Client: The site I have in mind centres on a tyrosine in one of the target's strands, with an arginine just before it and a histidine just after. The target is a halobacterial output domain-containing protein from Halalkalicoccus, possibly just one domain of it, and the binder is an 87-residue minibinder.

Target: MATDSHSNPIHAPLSEEPVALRYSMDADETACEAVCRAVATVEDCSVLELAPIGEVIDTDSLDALFSPSHRDERYHLTLRYAGYEVVLHGDEITVLPVS

Starting binder: SRRRRYLREFKRRFEEALKRPGASRLIVEIEIPGEEEETEEALRLPALIRIEAPAKDAKLLFKAAYKGIEKLEERGVPINVKITIIQ

The two are predicted to dock like this:
Amino acid sequence: MATDSHSNPIHAPLSEEPVALRYSMDADETACEAVCRAVATVEDCSVLELAPIGEVIDTDSLDALFSPSHRDERYHLTLRYAGYEVVLHGDEITVLPVS
Amino acid sequence: SRRRRYLREFKRRFEEALKRPGASRLIVEIEIPGEEEETEEALRLPALIRIEAPAKDAKLLFKAAYKGIEKLEERGVPINVKITIIQ
């Protein structure tokens, strides 16, 4: 039985809702890039097929808030994007289905 | 205390930045653990800042939040921040 290194089984509840994906941000990608990539993975599509993330958030501010030096778990953000609930905390992005 | 003053200033300026015609359902809560103690140990405990705002304010919210957080960090105020965008 093989496991996908980027897609892990749901292990720990962050809330009462099941987790669709846990995505670890690389130090050289922006938070906006990481969110788009995580959602595209869940949708099984290209990032280019998603609605622009800049329509739902200020991208410069999001990238600054979750810059690599700020991924130390002091900040927790929940937003809706592309039909999913997206949680950013530390260096991890959690994608949840909307209930 | 000095950190309490800075945190109250953060809340006031954040709420002012998000005041718009058409009323926003903005919630800003600040919890200061050990607030009644002013020991060095209590002052190291992070203040808990919780923000809930409607999706229509998300772009302005992130801009205001980052500016306020940057100022708190410059002043050495330990904080944990949770932001929830409500549909």

How do they fit together?

Consultant: The structures and the changes in binding discussed here all come from computer prediction, with nothing measured in a lab. The binder's third strand pairs with the target's backbone from Arg74 to Thr78, a stretch that includes that tyrosine, Tyr75. The binder's third helix lies alongside, reaching from the target's Gly54 and Ile57 across to Tyr75. Each mutant is compared with the parent sequence, meaning the best design so far.

Client: What happens with leucine in place of the binder's Lys82?

Consultant: It is predicted to be damaging. Leucine rests against the target's His76 much as lysine does, but the binder's Lys59 loses its hold on the target's Gly54 and Ile57. The local contacts don't explain that distant loss.

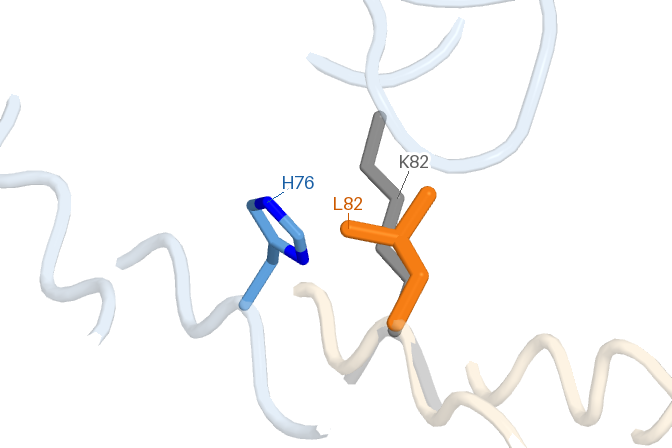
Leucine in place of Lys82 near the target's His76, with the old binder laid onto the new pose, the old side chain gray, the new one orange and target residues blue. Here and below, any dashes link polar atoms that lie close in one sampled model; the text follows the consensus of the predictions, so the two can differ.

Client: And glutamine in place of Glu73, on the binder's third helix?

Consultant: That is expected to hurt badly. Glutamate forms a salt bridge with the target's Arg74 and a hydrogen bond to its Tyr75. Glutamine makes neither and only grazes that region. Since the two side chains are nearly the same size, the negative charge is probably what matters.

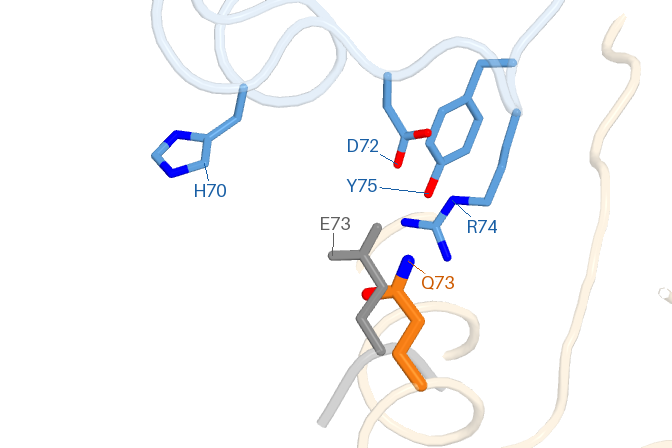
Glutamine in place of Glu73, with the target's His70, Asp72, Arg74 and Tyr75.

Client: What about tryptophan in place of Ile83, in the binder's pairing strand?

Consultant: The mutant is predicted to be severely damaging. The backbone hydrogen bonds to the target's His76 and Thr78 survive, as does the side-chain contact with Leu77, and the binder's Phe62 even gains the target's Leu62. No lost contact accounts for the result, though the large ring may fit poorly in a space suited to isoleucine.

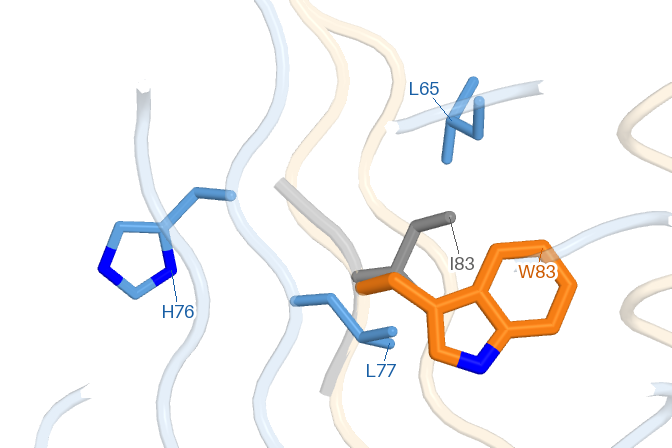
Tryptophan in place of Ile83, with the target's Leu65, His76 and Leu77.

Client: How does alanine in place of the binder's Lys63 fare?

Consultant: It is expected to hurt. Lysine only brushes the target's Ser61, and alanine makes no lasting contact. The binder's Gln87 also comes away from the target's Arg80. Removing a positive charge near the target's Asp58 could contribute, but that is an inference.

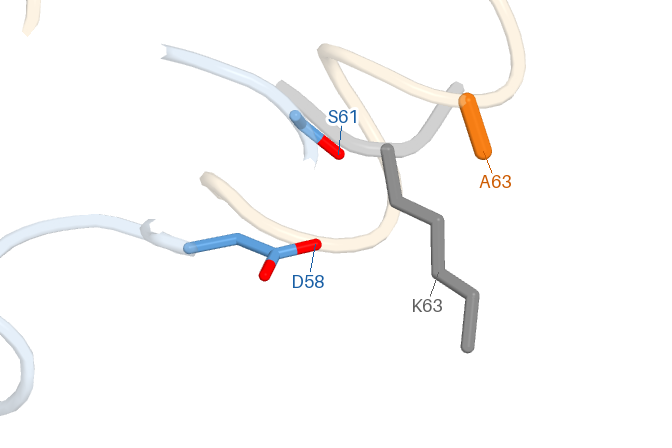
Alanine in place of Lys63, with the target's Asp58 and Ser61.

Client: Suppose the binder has serine in place of Glu31.

Consultant: That is predicted to be tolerated, with essentially no change. The position is on the binder's first strand, and neither side chain makes lasting contact with the target. With nothing gained, the parent sequence keeps glutamate.

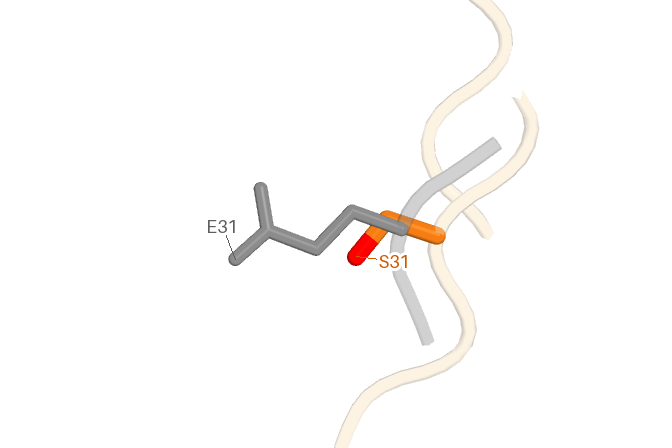
Serine in place of Glu31, with no target residue near enough to be drawn.

Client: What does tyrosine in place of the binder's Ala58 do?

Consultant: This mutation is predicted to be damaging. From its place on the third helix, the ring only skims the target's Val56, just as alanine does. The binder's Phe62 gains the target's Leu62, while its Gln87 loses the target's Arg80. The extra bulk may nudge the binder without finding a useful surface of its own.

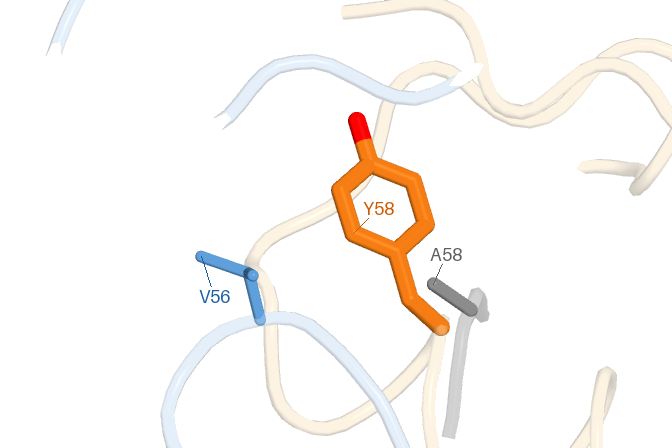
Tyrosine in place of Ala58, beside the target's Val56.

Client: Next door on the binder, what about asparagine in place of Lys59?

Consultant: Asparagine is expected to hurt. Lysine hydrogen-bonds to the backbone of the target's Gly54 and lies along Ile57 and Asp58. Of these, asparagine keeps only Asp58. It seems too short to do both of lysine's jobs, covering a hydrophobic surface with its stem and donating a hydrogen bond at its tip.

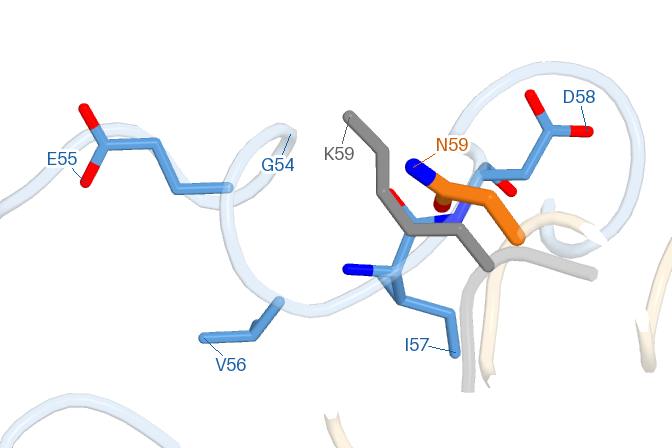
Asparagine in place of Lys59, with the target's Gly54, Glu55, Val56, Ile57 and Asp58.

Client: And asparagine in place of Gln87, at the binder's C-terminus?

Consultant: The prediction is that it is damaging. Glutamine leans on the target's Arg80, which asparagine, one carbon shorter, hardly reaches. A new contact between the binder's Tyr66 and the target's His70 apparently does not compensate.

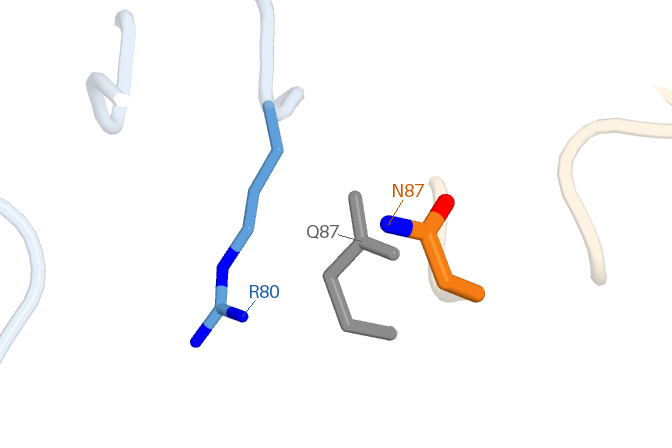
Asparagine in place of Gln87, beside the target's Arg80.

Client: What comes of glutamate in place of the binder's Ile69?

Consultant: It is expected to hurt. Isoleucine sits on the third helix against the target's Tyr75. Glutamate keeps that contact and adds a salt bridge to Arg74, and the binder's Gln87 gains a hydrogen bond to the backbone of the target's Arg80. However, the binder's Lys59 lets go of the target's Gly54 and Ile57, and its Tyr66 leaves the target's Ala64. The new salt bridge seems to come at the price of a less well seated helix.

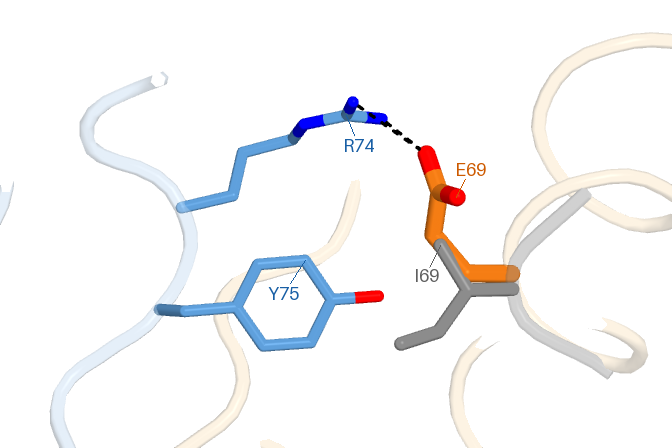
Glutamate in place of Ile69 near the target's Arg74 and Tyr75, with the old binder laid onto the new pose.

Client: How about leucine in place of the binder's Ile83?

Consultant: Leucine is predicted to be damaging, though less so than tryptophan. The backbone bonds and the contact with the target's Leu77 all remain, so the contacts offer no explanation. Isoleucine branches at its beta carbon, which favors a strand conformation, and both replacements lack that feature.

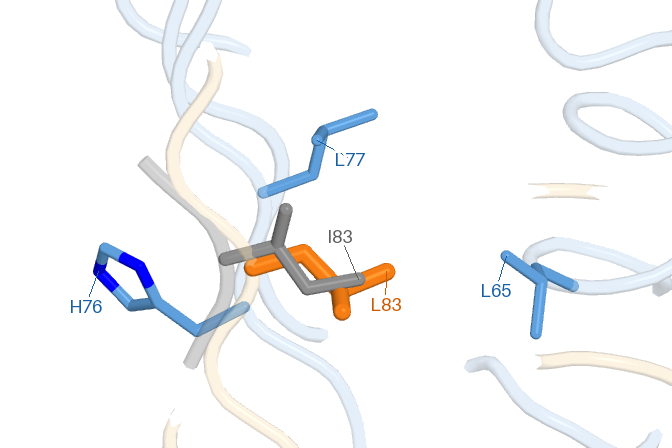
Leucine in place of Ile83, with the target's Leu65, His76 and Leu77.

Client: And methionine in place of the binder's Ile69?

Consultant: That mutation is expected to hurt. Methionine keeps the target's Tyr75 and also reaches Leu65, while the binder's Phe62 and Lys63 gain the target's Leu62 and Asp58, respectively. Added contacts alone evidently guarantee nothing. Taken with glutamate, this suggests a preference for a compact, branched hydrophobe over a more flexible chain.

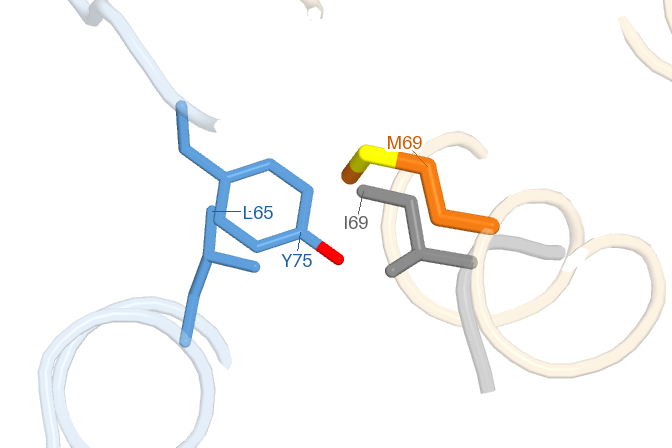
Methionine in place of Ile69, with the target's Leu65 and Tyr75.

Client: What if the binder carries alanine in place of Lys82?

Consultant: Alanine is predicted to be damaging. It scarcely reaches the target's His76, which lysine lies against. Leucine keeps that contact and also falls short, so lysine's length or charged tip may matter beyond simply touching the ring.

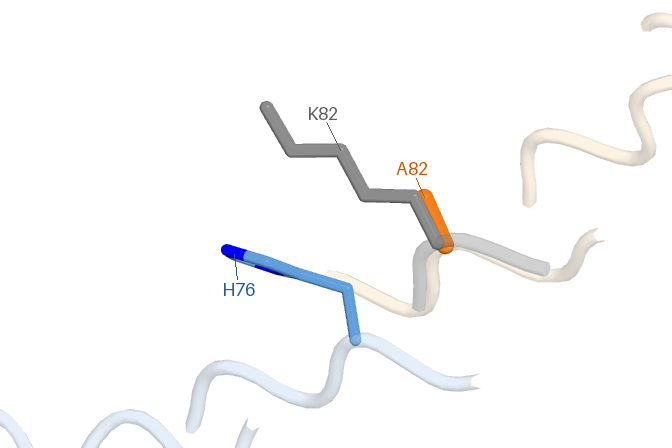
Alanine in place of Lys82, beside the target's His76.

Client: What about serine in place of the binder's Thr84?

Consultant: This one is predicted to be advantageous, and Ser84 enters the parent sequence. Threonine, in the pairing strand, presses against the target's Thr78, whereas serine makes only slight contact. Dropping the methyl group might let the strands settle more comfortably, but no new contact explains the gain.

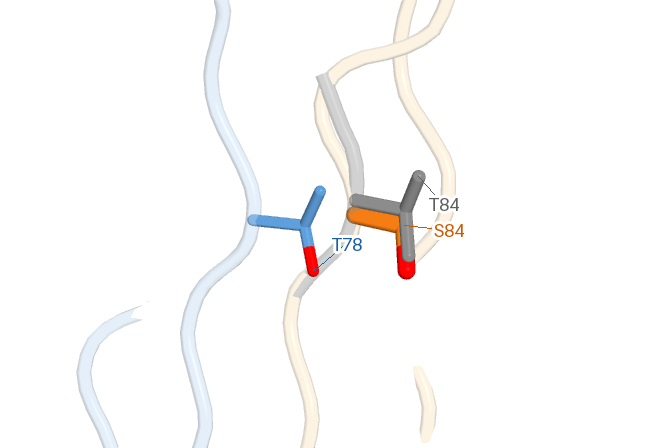
Serine in place of Thr84, beside the target's Thr78.

Client: On that parent sequence, what does lysine in place of Glu73 do?

Consultant: It is expected to hurt a great deal. Lysine lies against the target's Tyr75, but the hydrogen bond is gone, along with the salt bridge to Arg74. A positive charge now sits near that arginine. As with glutamine, the result points to a need for the carboxylate.

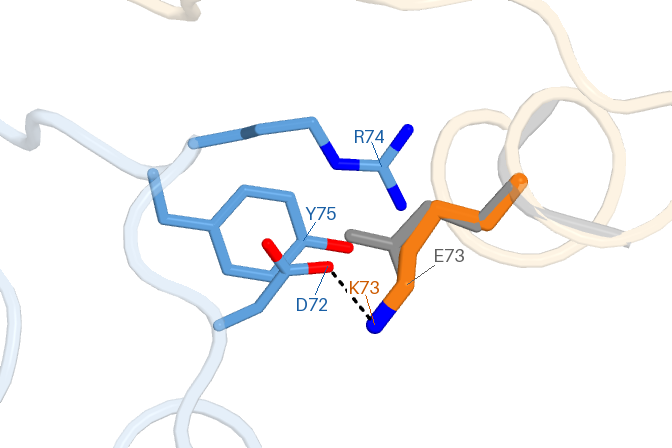
Lysine in place of Glu73 near the target's Asp72, Arg74 and Tyr75, with the old binder laid onto the new pose.

Client: And lysine in place of the binder's Tyr66?

Consultant: It is predicted to be damaging. Tyrosine covers the target's Ala64 and Leu65, while lysine leaves them and just grazes Tyr75. The binder shifts position: its Phe62 gains the target's Ser61, but its Lys59 loses the target's Gly54 and Ile57, and its Glu73 loses the hydrogen bond to the target's Tyr75. The ring probably steadies the middle of the helix on that hydrophobic patch.

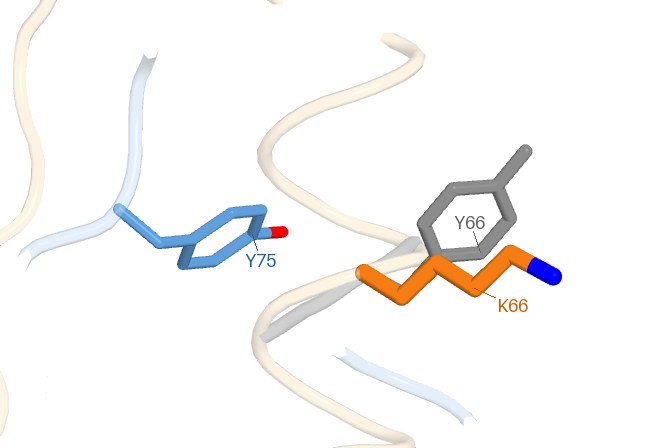
Lysine in place of Tyr66 near the target's Tyr75, with the old binder laid onto the new pose.

Client: How does leucine in place of the binder's Val81 turn out?

Consultant: The mutant is predicted to be highly damaging. Like valine, leucine makes backbone hydrogen bonds with the target's Arg74 and His76 and touches Tyr75. But the binder's Ile69 loses that tyrosine, even as its Phe62 and Lys63 gain contacts further along. The larger side chain may crowd the spot where the binder's strand and helix share the ring.

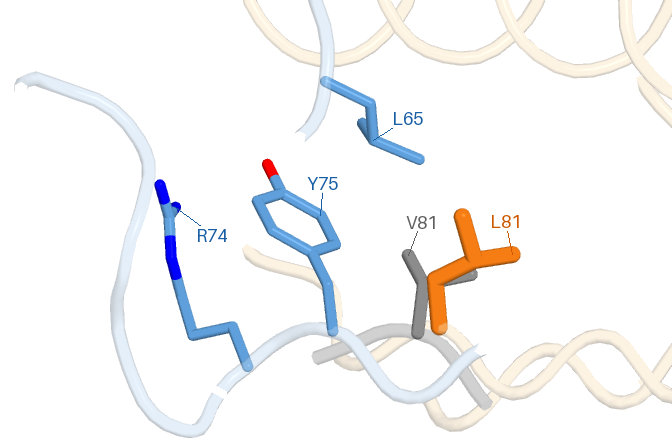
Leucine in place of Val81, with the target's Leu65, Arg74 and Tyr75.

Client: What about glycine in place of the binder's Ser84?

Consultant: Glycine is expected to hurt severely. Both residues make only glancing contact with the target's Thr78, and the binder's Phe62 gains the target's Ser61 and Leu62, so the contacts don't explain it. Glycine's flexible backbone is generally unfavorable in a strand and may loosen the pairing.

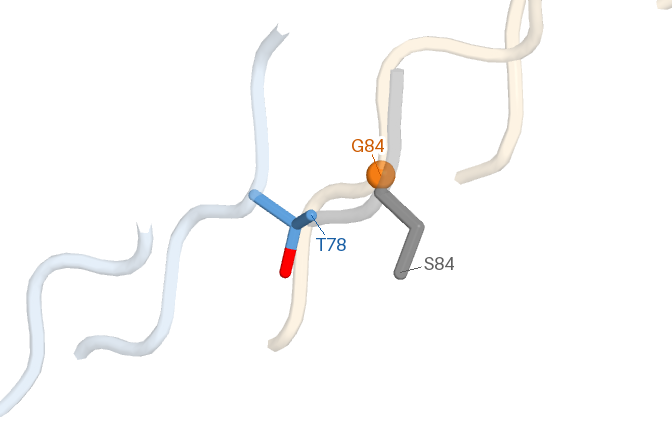
Glycine in place of Ser84, beside the target's Thr78.

Client: And valine in place of the binder's Phe62?

Consultant: It is expected to help, so Val62 joins the parent sequence. Phenylalanine touches the target's Ile57, Leu65 and Leu77. Valine keeps Ile57, gives up both leucines and picks up Ser61, while the binder's Lys59 gains the target's Val56. The smaller side chain may let this end of the helix sit closer.

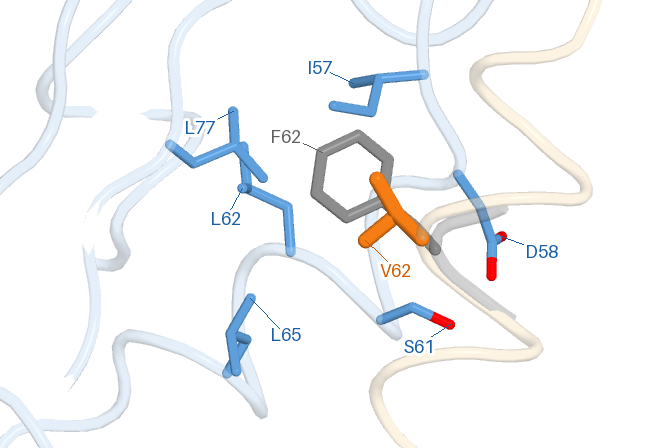
Valine in place of Phe62, with the target's Ile57, Asp58, Ser61, Leu62, Leu65 and Leu77.

Client: Which design comes out best overall?

Consultant: The one with serine in place of Thr84 and valine in place of Phe62. It is predicted to bind better than the starting design, and its interface is modelled with confidence, though real binding remains unknown.

Final binder: SRRRRYLREFKRRFEEALKRPGASRLIVEIEIPGEEEETEEALRLPALIRIEAPAKDAKLLVKAAYKGIEKLEERGVPINVKISIIQ

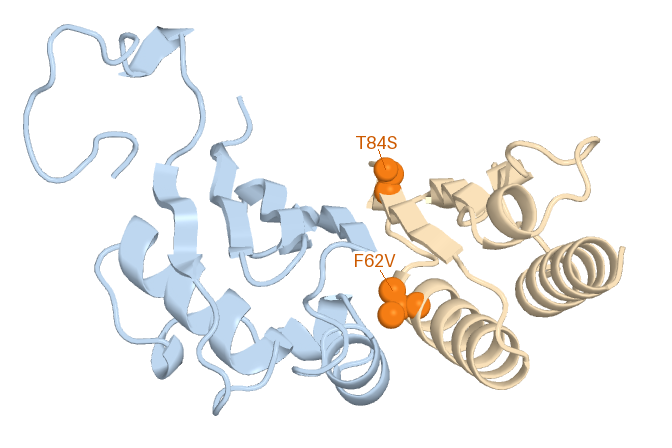
The whole final complex, with the target pale blue, the binder pale orange and the side chains that differ from the start as orange spheres.

Client: So what does this target want from a binder?

Consultant: The predictions favor a strand that pairs with the target's Arg74 to Thr78, backed by a closely fitted helix. On the binder's strand, they favor beta-branched Val81 and Ile83 against the target's Tyr75 and Leu77, a long Lys82 over its His76, and a small Ser84 beside its Thr78. The binder's Ile85, which no mutant tests, continues the pairing and meets the target's Leu79, and Gln87 has the length to reach the target's Arg80.

On the binder's helix, they strongly favor the negative charge of Glu73, which in the final model engages the target's Arg74, Tyr75 and His70. They also favor branched Ile69 against the target's Tyr75, aromatic Tyr66 over its Ala64 and Leu65, and compact Val62 by its Ile57. Long lysines suit binder positions 59 and 63, reaching the target's Gly54 backbone and Asp58, respectively.

The changes predicted to cost most are removing the charge at binder position 73, enlarging 81 or 83, and putting glycine at 84. Bulk at 58 is also disfavored, as is trading the hydrophobic side chains at 66 or 69 for charged ones.